User: What chemical problem does this site on a DUF2288 domain-containing protein from Cellvibrionales pose for an antibody Fv?

Target: MDRDELNIQTAKISWKELEIFFAKGSAIYVSSKLDLIDVGLEIFLDNKIKIKQWISDDMVSKVSDYQAEAWTNSDATLWSLVIKPWVLVQPLKVTSFHGENKN

Starting Fv: VH: QVQLLQSGAELVRPGSSVKISCKASGYTFTSYDMHWVKQRPGQGLEWIGQIDPDDGETHYNGNFRDKATLTADKSSSTAYMHLSSLTSEDSAVYFCARSKVLLEDLDYWGQGTLVTVSA VL: DIQMTQSPASLSVSVGETVTITCRASENIGNDLIWYQQKQGKSPQLLVYAADNLADGVPSRFSGSGSGTQYSLKINSLQSEDFGSYYCQHSLRKRLTFGAGTKLEIK

Predicted structure:
Amino acid sequence: MDRDELNIQTAKISWKELEIFFAKGSAIYVSSKLDLIDVGLEIFLDNKIKIKQWISDDMVSKVSDYQAEAWTNSDATLWSLVIKPWVLVQPLKVTSFHGENKN
Amino acid sequence: QVQLLQSGAELVRPGSSVKISCKASGYTFTSYDMHWVKQRPGQGLEWIGQIDPDDGETHYNGNFRDKATLTADKSSSTAYMHLSSLTSEDSAVYFCARSKVLLEDLDYWGQGTLVTVSA
Amino acid sequence: DIQMTQSPASLSVSVGETVTITCRASENIGNDLIWYQQKQGKSPQLLVYAADNLADGVPSRFSGSGSGTQYSLKINSLQSEDFGSYYCQHSLRKRLTFGAGTKLEIK
Repeated sequence: MDRDELNIQTAKISWKELEIFFAKGSAIYVSSKLDLIDVGLEIFLDNKIKIKQWISDDMVSKVSDYQAEAWTNSDATLWSLVIKPWVLVQPLKVTSFHGENKN
Repeated sequence: QVQLLQSGAELVRPGSSVKISCKASGYTFTSYDMHWVKQRPGQGLEWIGQIDPDDGETHYNGNFRDKATLTADKSSSTAYMHLSSLTSEDSAVYFCARSKVLLEDLDYWGQGTLVTVSA
Repeated sequence: DIQMTQSPASLSVSVGETVTITCRASENIGNDLIWYQQKQGKSPQLLVYAADNLADGVPSRFSGSGSGTQYSLKINSLQSEDFGSYYCQHSLRKRLTFGAGTKLEIK
């Protein structure tokens, strides 16, 4: 498992499709301030020190009821990355200029 | 290869104390928490407590807070459990086991250390 | 503390049978449910983590399921090496709780 393999596995997924993982307790929030792939790699490697730091900084956590409700109400789409047994979910970054970034 | 190697069996008198060791190899010692588990003969598993070897932080089952003290030595990759004021109720096999941070599954266990408190 | 109620306490079964062991939590524990196998005279071994994920090397005849407060371990087509004791475990806020265990014996 390396960074390139994880990058290929990331996808934009609707919260509606992710809700089942939240219901199971498998959904992990990742702050948009972090690189989702770096977080996925450190979780895969069981890097306790990094993960504890991100949790302490409120940048990584289980998805809360408040977050889930907000994403349901807004029909949110999020970045997702599966690191068994977890599904990491990350809010999309806000684009800063006009135009379809479609992206 | 991950291995947790525990110290040998102990035969001790009531009222004394014992210190059990658990030497880790095959992984980065400070990257996982270490747990201790008691099993009396013919009985189930009882969680004693855990230690983070990186900063020494401990958490105990309330039933063991005045019985067990957990420590870790980074330089030797060894976790220790000290049991005090021993009684016959402390006669058991004691296991060390490591866990991850997000889900505390105990993926590798030591071989166990038999402690016998002879009255 | 979260109470973990494991049942049955023991089962007497034959090779080839299918068994189900259950673990009930006193409150919702999500996927924070782990199963261990302990053969006579040995250390426990991780069997299932996060409710339904098999640990490396565990045969596919084992499966975990459940969410919320009710969880099960199923063993299809029991083999002679599967006899021993099984424990569920939960952990929350740096506290681990084991179920009382299930002893699986040859009939």

Reply: The site mixes charged and greasy surfaces, so a binder has to satisfy both at close quarters. The target presents Lys24, Lys48, Lys52 and an acidic loop residue, Asp46, along with the nonpolar Ile43, Ile51, Pro85 and Trp86. All structures and binding effects here are computed, and none is measured. Numbering runs sequentially along each chain rather than following an antibody scheme, and each candidate is compared with the incumbent, the best design so far.

User: Claim: the light-chain D52Y candidate and the starting design bind about equally. True or false?

Reply: False; it is predicted to bind far worse. Light-chain Asp52, in CDR-L2, forms a salt bridge with target Lys24. A bulky aromatic ring may fit poorly here, but the candidate cannot be placed reliably on the target, so the cause is uncertain.

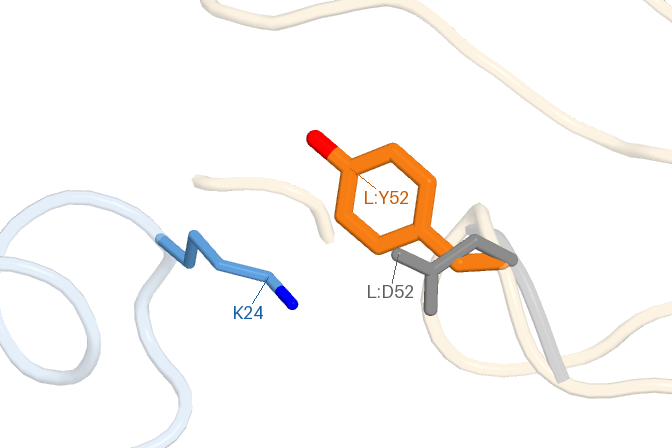
Light-chain D52Y is overlaid on the earlier pose, with the old side chain gray, the new one orange and target Lys24 blue. These views use one predicted model apiece and draw its polar contacts as dashes; the discussion ignores those that don't recur across predictions.

User: Could you check whether heavy-chain D55Y with light-chain D52Y gives the target a stronger partner?

Reply: No, a far weaker one is predicted. Heavy-chain Asp55, in CDR-H2, only grazes target Lys52, and again no dependable binding geometry emerges for the candidate. The light-chain substitution fares badly alone, so the heavy-chain tyrosine cannot be judged separately.

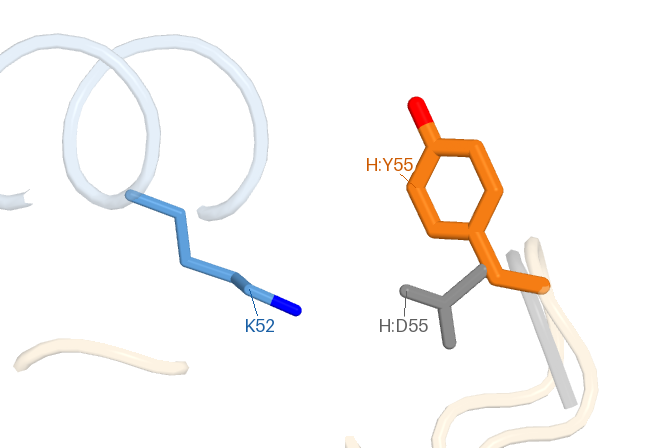
Heavy-chain D55Y is overlaid on the earlier pose near target Lys52.

User: Does heavy-chain D55N damage the interface?

Reply: No, binding is expected to hold. The neutral amide makes no lasting target contact, and the original acid hardly reaches target Lys52, suggesting that this charge matters little. Heavy-chain Tyr32 loses its hydrogen bonds to target Asp46 and Lys48 without evident cost. The starting design remains the incumbent.

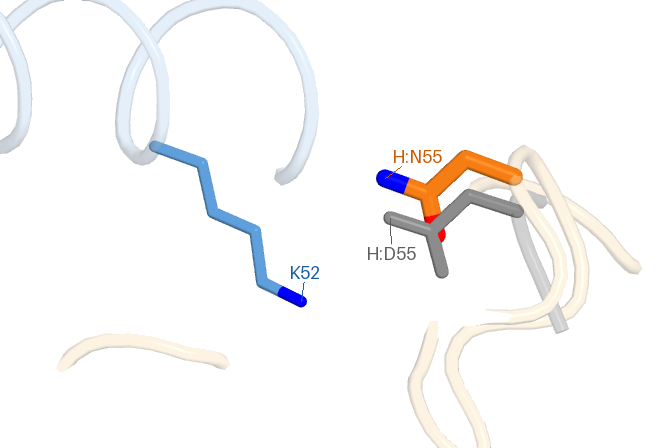
Heavy-chain D55N is shown with target Lys52.

User: True or false: heavy-chain Y32H makes the Fv a weaker binder.

Reply: False; predicted binding strengthens, and this becomes the incumbent. In CDR-H1, histidine keeps the tyrosine's hydrogen bond to target Asp46 but gives up its packing there and its backbone hydrogen bond to Lys48. Heavy-chain Asp54 also leaves target Ile49. Meanwhile, heavy-chain Val101 gains packing and a backbone hydrogen bond with target Asp46, so the smaller polar ring may let CDR-H3 settle closer.

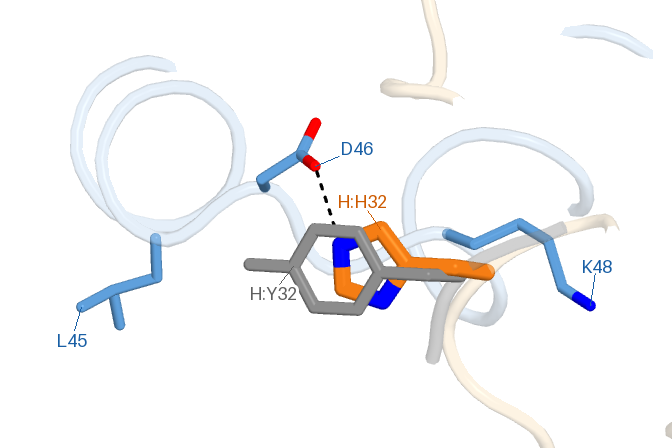
Heavy-chain Y32H is shown with target Leu45, Asp46 and Lys48.

User: Which better describes heavy-chain H32E plus L102V: stronger than the incumbent, or weaker?

Reply: Weaker, by prediction. Glutamate replaces a hydrogen bond to target Asp46 with a nearby like charge. In CDR-H3, the shorter valine still touches target Ile51 and Trp86 but no longer reaches Ile43. Repulsion, poorer packing or both could be responsible.

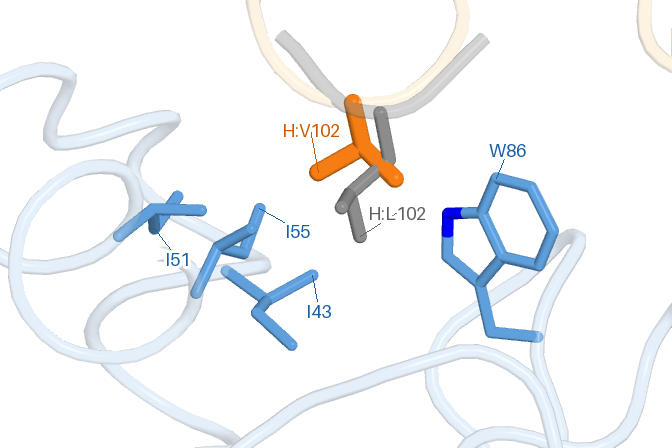
Heavy-chain L102V is shown with target Ile43, Ile51, Ile55 and Trp86.

User: Claim: light-chain A50M binds about as well as the incumbent. True or false?

Reply: False; modelled binding is far worse. The CDR-L2 alanine rests against target Pro85, while methionine also reaches Ser26 and Trp86. Light-chain Asn31 rearranges around target Lys24, losing their backbone-to-backbone hydrogen bond and its contacts with target Gly25 and Lys62. The added bulk seems to disrupt a neighbouring polar network.

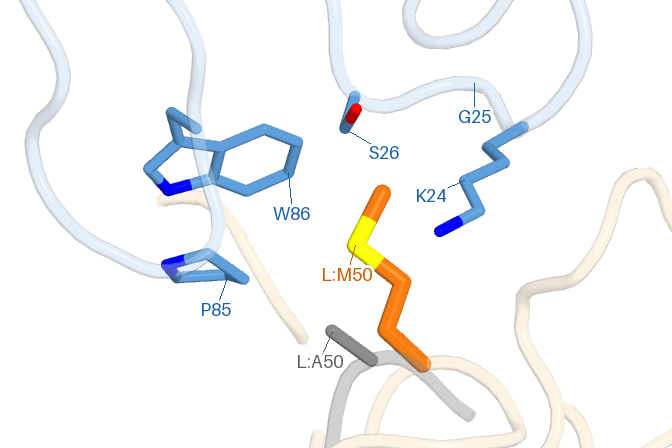
Light-chain A50M is shown with target Lys24, Gly25, Ser26, Pro85 and Trp86.

User: Could you check whether heavy-chain S31N makes a stronger partner?

Reply: Yes, a stronger one is predicted, and it joins Y32H in the incumbent. Serine only brushes target Asp46 and Lys48. Asparagine hydrogen-bonds to the target backbone at Asp46, Lys48 and Ile49 and lies against Asn47 and Lys48, while heavy-chain His32 gains packing with target Asp46. An amide can both donate and accept hydrogen bonds, which suits exposed backbone, though these bonds may not be the whole explanation.

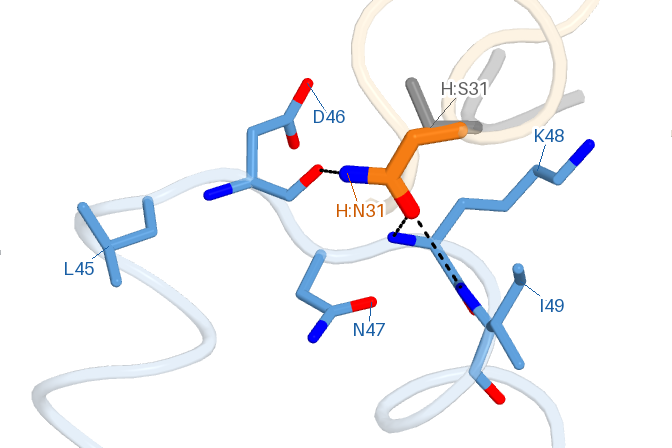
Heavy-chain S31N is shown with target Leu45 through Ile49.

User: Does heavy-chain K100P harm the interface?

Reply: Yes, predicted binding suffers greatly. The CDR-H3 lysine lies against target Asp46, which proline scarcely reaches. Target Asp46 also loses its hydrogen bond with heavy-chain Val101 and its packing with heavy-chain His32. Proline removes a positive charge and restricts the backbone, and either change could unsettle the loop.

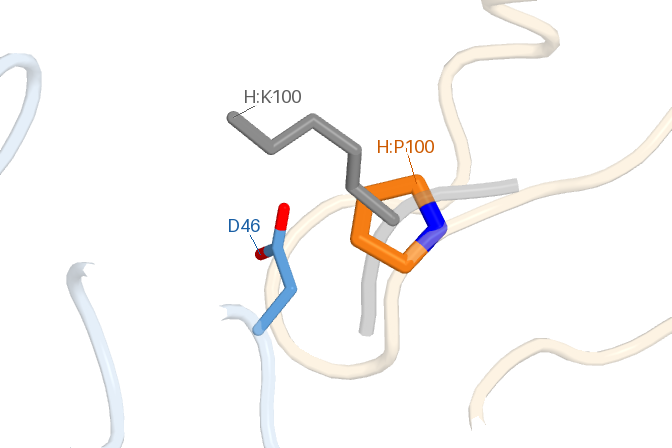
Heavy-chain K100P is shown with target Asp46.

User: True or false: heavy-chain H32V weakens binding.

Reply: True, and the predicted loss is large. Valine's side chain cannot reproduce the histidine's hydrogen bond to target Asp46 and merely skims Lys48. Heavy-chain Asn31 also loses its bonds to the target backbone at Asp46 and Lys48, suggesting that histidine helps position its neighbour.

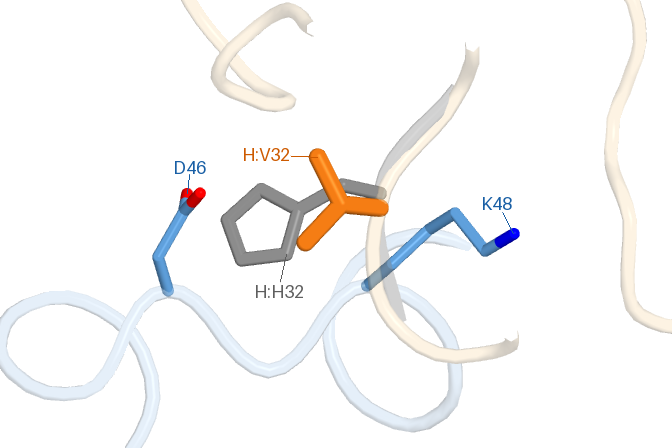
Heavy-chain H32V is shown with target Asp46 and Lys48.

User: Is the heavy-chain D52E candidate stronger than the incumbent, or weaker?

Reply: Weaker, as modelled. Either acid at this CDR-H2 position forms salt bridges with target Lys48 and Lys52, and heavy-chain Asp54 now pairs with both too. However, heavy-chain Thr30 loses its backbone hydrogen bond to target Lys48, and heavy-chain Asn31 loses contacts with target Asp46 and Asn47. The extra methylene may shift the fit at CDR-H1's expense.

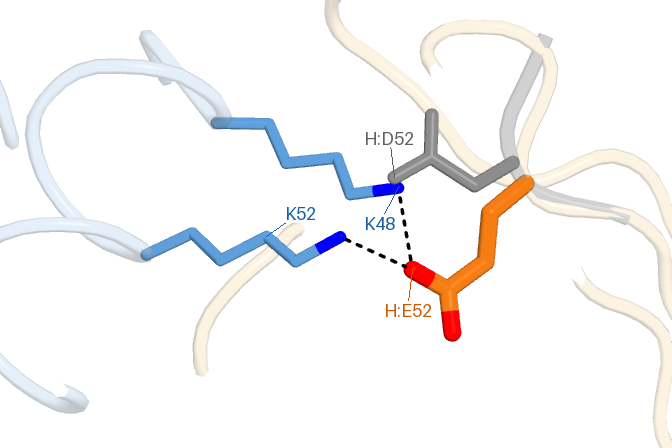
Heavy-chain D52E is shown with target Lys48 and Lys52.

User: Claim: heavy-chain N31Y with light-chain G30F binds about as well as the incumbent. True or false?

Reply: False; computed binding is far worse. Tyrosine touches target Asn47 and Ile49 but makes none of the asparagine's hydrogen bonds. The CDR-L1 phenylalanine, like the glycine before it, hardly engages the target around Lys24. Elsewhere, hydrogen bonds to target Asp46 and Lys24 disappear. Either ring could be displacing the loops.

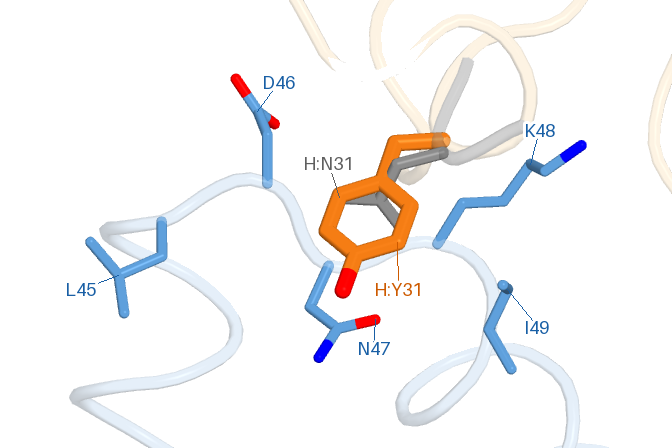
Heavy-chain N31Y is shown with target Leu45 through Ile49.

User: Could you check whether heavy-chain L102H gives the target a stronger partner?

Reply: No, a much weaker one is expected. Leucine nestles against target Ile43, Ile51 and Trp86, whereas histidine meets Ile51 and Ile55. A polar ring probably suits this greasy patch poorly. Heavy-chain Asn31 also loses contacts, and a new salt bridge between light-chain Asp32 and target Lys62 does not rescue the candidate.

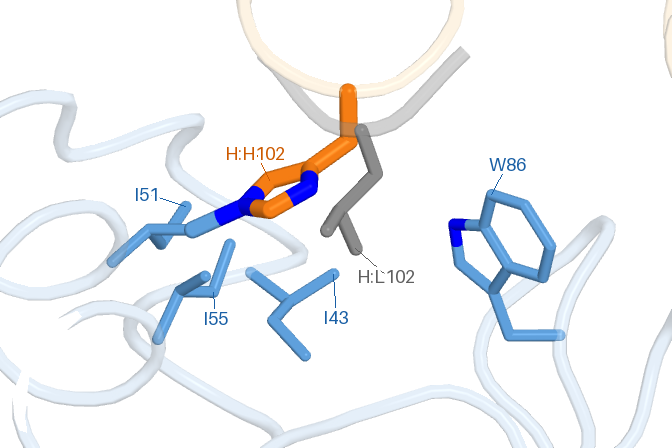
Heavy-chain L102H is shown with target Ile43, Ile51, Ile55 and Trp86.

User: Do heavy-chain K100R and L103T together damage the interface?

Reply: No, they are predicted to benefit binding, and both enter the incumbent. Arginine lies against target Asp46 as lysine does, while threonine keeps the leucine's contact with target Trp86 and adds Pro85. The broad guanidinium group may suit the acid, or the compact threonine may fit better. Because they arrive together, neither can take the credit.

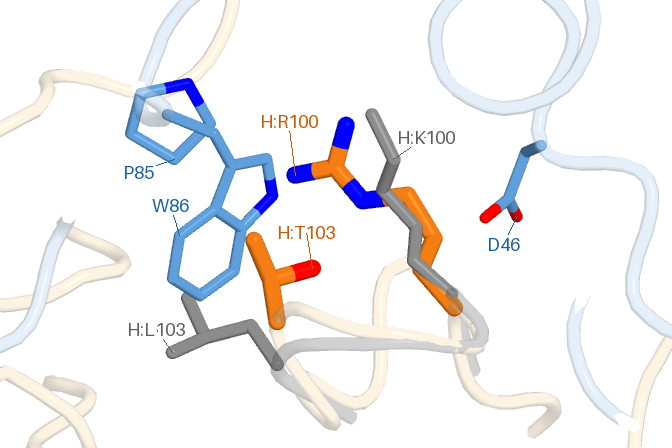
Heavy-chain K100R and L103T are shown with target Asp46, Pro85 and Trp86.

User: True or false: heavy-chain R100N makes a weaker binder.

Reply: True, predicted binding weakens. Both side chains touch target Asp46, so the contacts alone do not explain it. Losing a positive charge beside that acid is a plausible cause, consistent with the proline result.

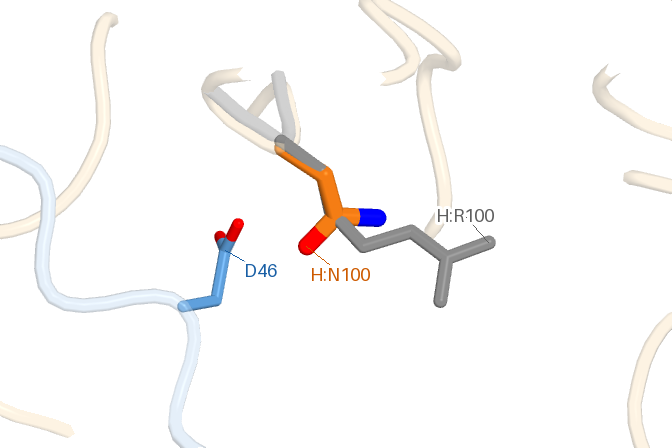
Heavy-chain R100N is shown with target Asp46.

User: Which describes heavy-chain L102Y with light-chain D32G: stronger or weaker?

Reply: Far weaker, by prediction. Tyrosine keeps target Ile51 and Trp86 and reaches Ile28, Ile55 and Val60, but loses Ile43. Light-chain position 32 has no persistent target contact before or after, though light-chain Asn31 loses its hydrogen bond to target Lys62. The ring may be too large or polar, or glycine may loosen CDR-L1.

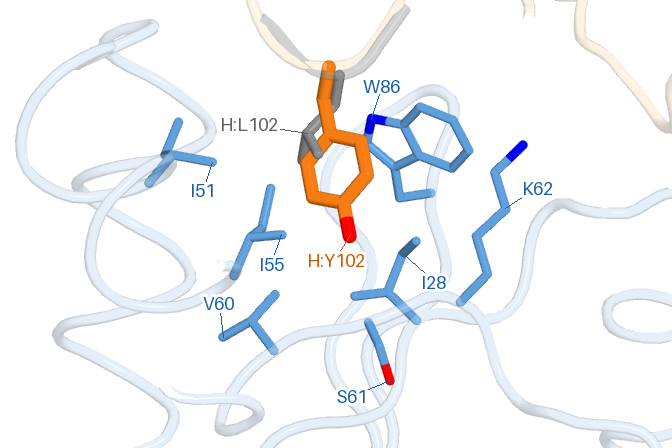
Heavy-chain L102Y is shown with target residues including Ile28, Ile51, Ile55, Val60 and Trp86.

User: Claim: the heavy-chain T28S candidate and the incumbent bind about equally. True or false?

Reply: True, about equally in the prediction, and the incumbent stays. Neither threonine nor serine at this CDR-H1 position holds a target contact, so removing a methyl group probably changes little.

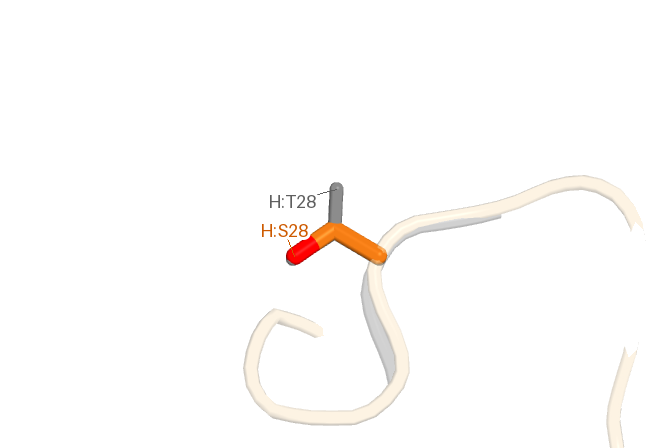
Heavy-chain T28S is shown with no target residue close enough to draw.

User: Could you check whether light-chain D52E makes a stronger partner?

Reply: No, an equivalent one is predicted, so aspartate stays. In this incumbent, light-chain Asp52 only grazes target Lys24, and the longer glutamate restores the salt bridge. The pairing seems worth little, perhaps because water competes for both charges. That also suggests tyrosine's problem here goes beyond lost charge.

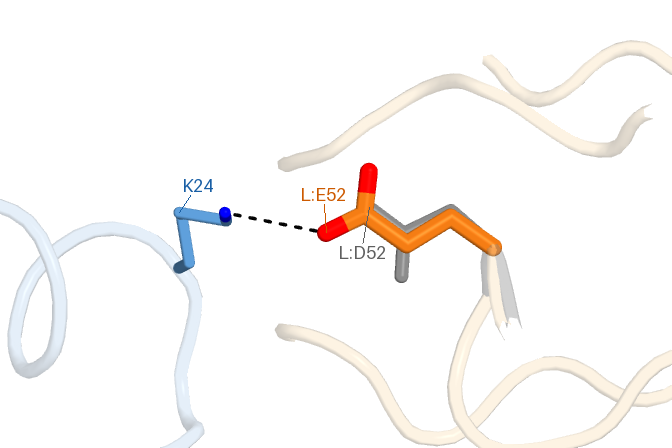
Light-chain D52E is shown with target Lys24.

User: Does heavy-chain N31G damage the interface?

Reply: No, binding is expected to hold, and the incumbent is unchanged. Glycine gives up the asparagine's hydrogen bonds and packing, only brushing target Asp46 and Lys48, and heavy-chain Glu57 loses a salt bridge to target Lys52. The contacts do not explain this tolerance, which cautions against treating the asparagine's bonds as essential.

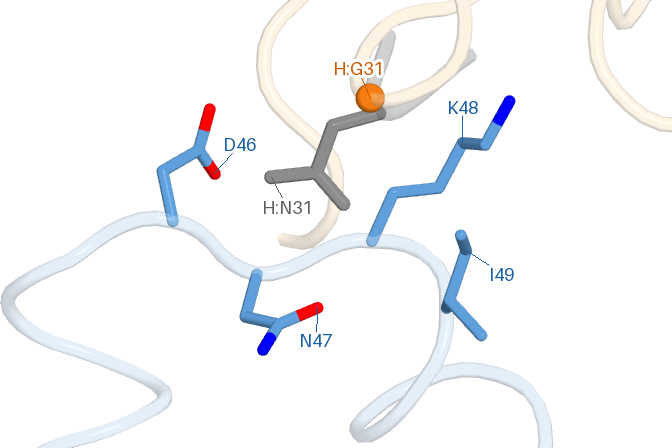
Heavy-chain N31G is shown with target Asp46, Asn47, Lys48 and Ile49.

User: Which design comes out best overall?

Reply: The one carrying heavy-chain S31N, Y32H, K100R and L103T, with its light chain unchanged. It is predicted to bind far better than the starting design, and its interface is modelled with confidence.

Final Fv: VH: QVQLLQSGAELVRPGSSVKISCKASGYTFTNHDMHWVKQRPGQGLEWIGQIDPDDGETHYNGNFRDKATLTADKSSSTAYMHLSSLTSEDSAVYFCARSRVLTEDLDYWGQGTLVTVSA VL: DIQMTQSPASLSVSVGETVTITCRASENIGNDLIWYQQKQGKSPQLLVYAADNLADGVPSRFSGSGSGTQYSLKINSLQSEDFGSYYCQHSLRKRLTFGAGTKLEIK

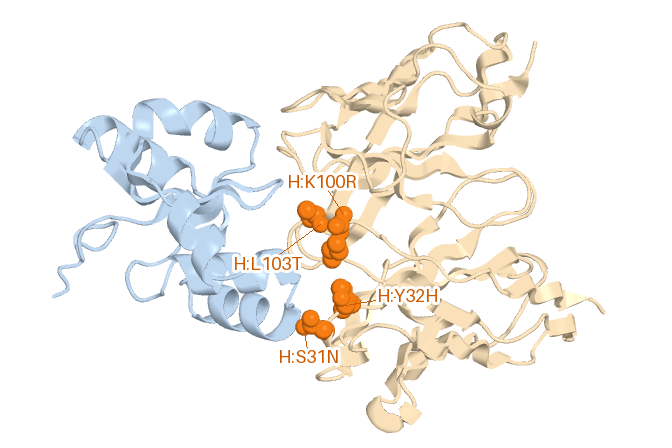
The final complex is shown with the target pale blue, the binder pale orange and the side chains that differ from the start as orange spheres.

User: What does this target want from a binder?

Reply: Around target Asp46, the predictions favor a compact hydrogen-bonding ring, histidine, at heavy-chain position 32 and a positive side chain at heavy-chain 100, supported by the backbone of heavy-chain Val101. Heavy-chain 31 accepts asparagine or glycine. Target Lys48 and Lys52 are met by acids at heavy-chain 33, 52 and 57, with aspartate preferred over glutamate at 52.

For the target's nonpolar patch of Ile43, Ile51 and Trp86, they favor heavy-chain Leu102, with heavy-chain Thr103 alongside against target Pro85 and Trp86. Light-chain Tyr49 and the small light-chain Ala50 cover target Pro85, while light-chain Asn31 hydrogen-bonds to target Lys24, Gly25 and Lys62.

They argue against methionine at light-chain 50 and tyrosine at light-chain 52, and against heavy-chain valine at 32, proline or asparagine at 100, and histidine at 102. Heavy-chain Glu32, Tyr31, Val102 and Tyr102 are also suspect, though each appears only with another substitution. Overall, the predictions favor side chains that fit without disturbing their neighbours over those that simply touch more of the target.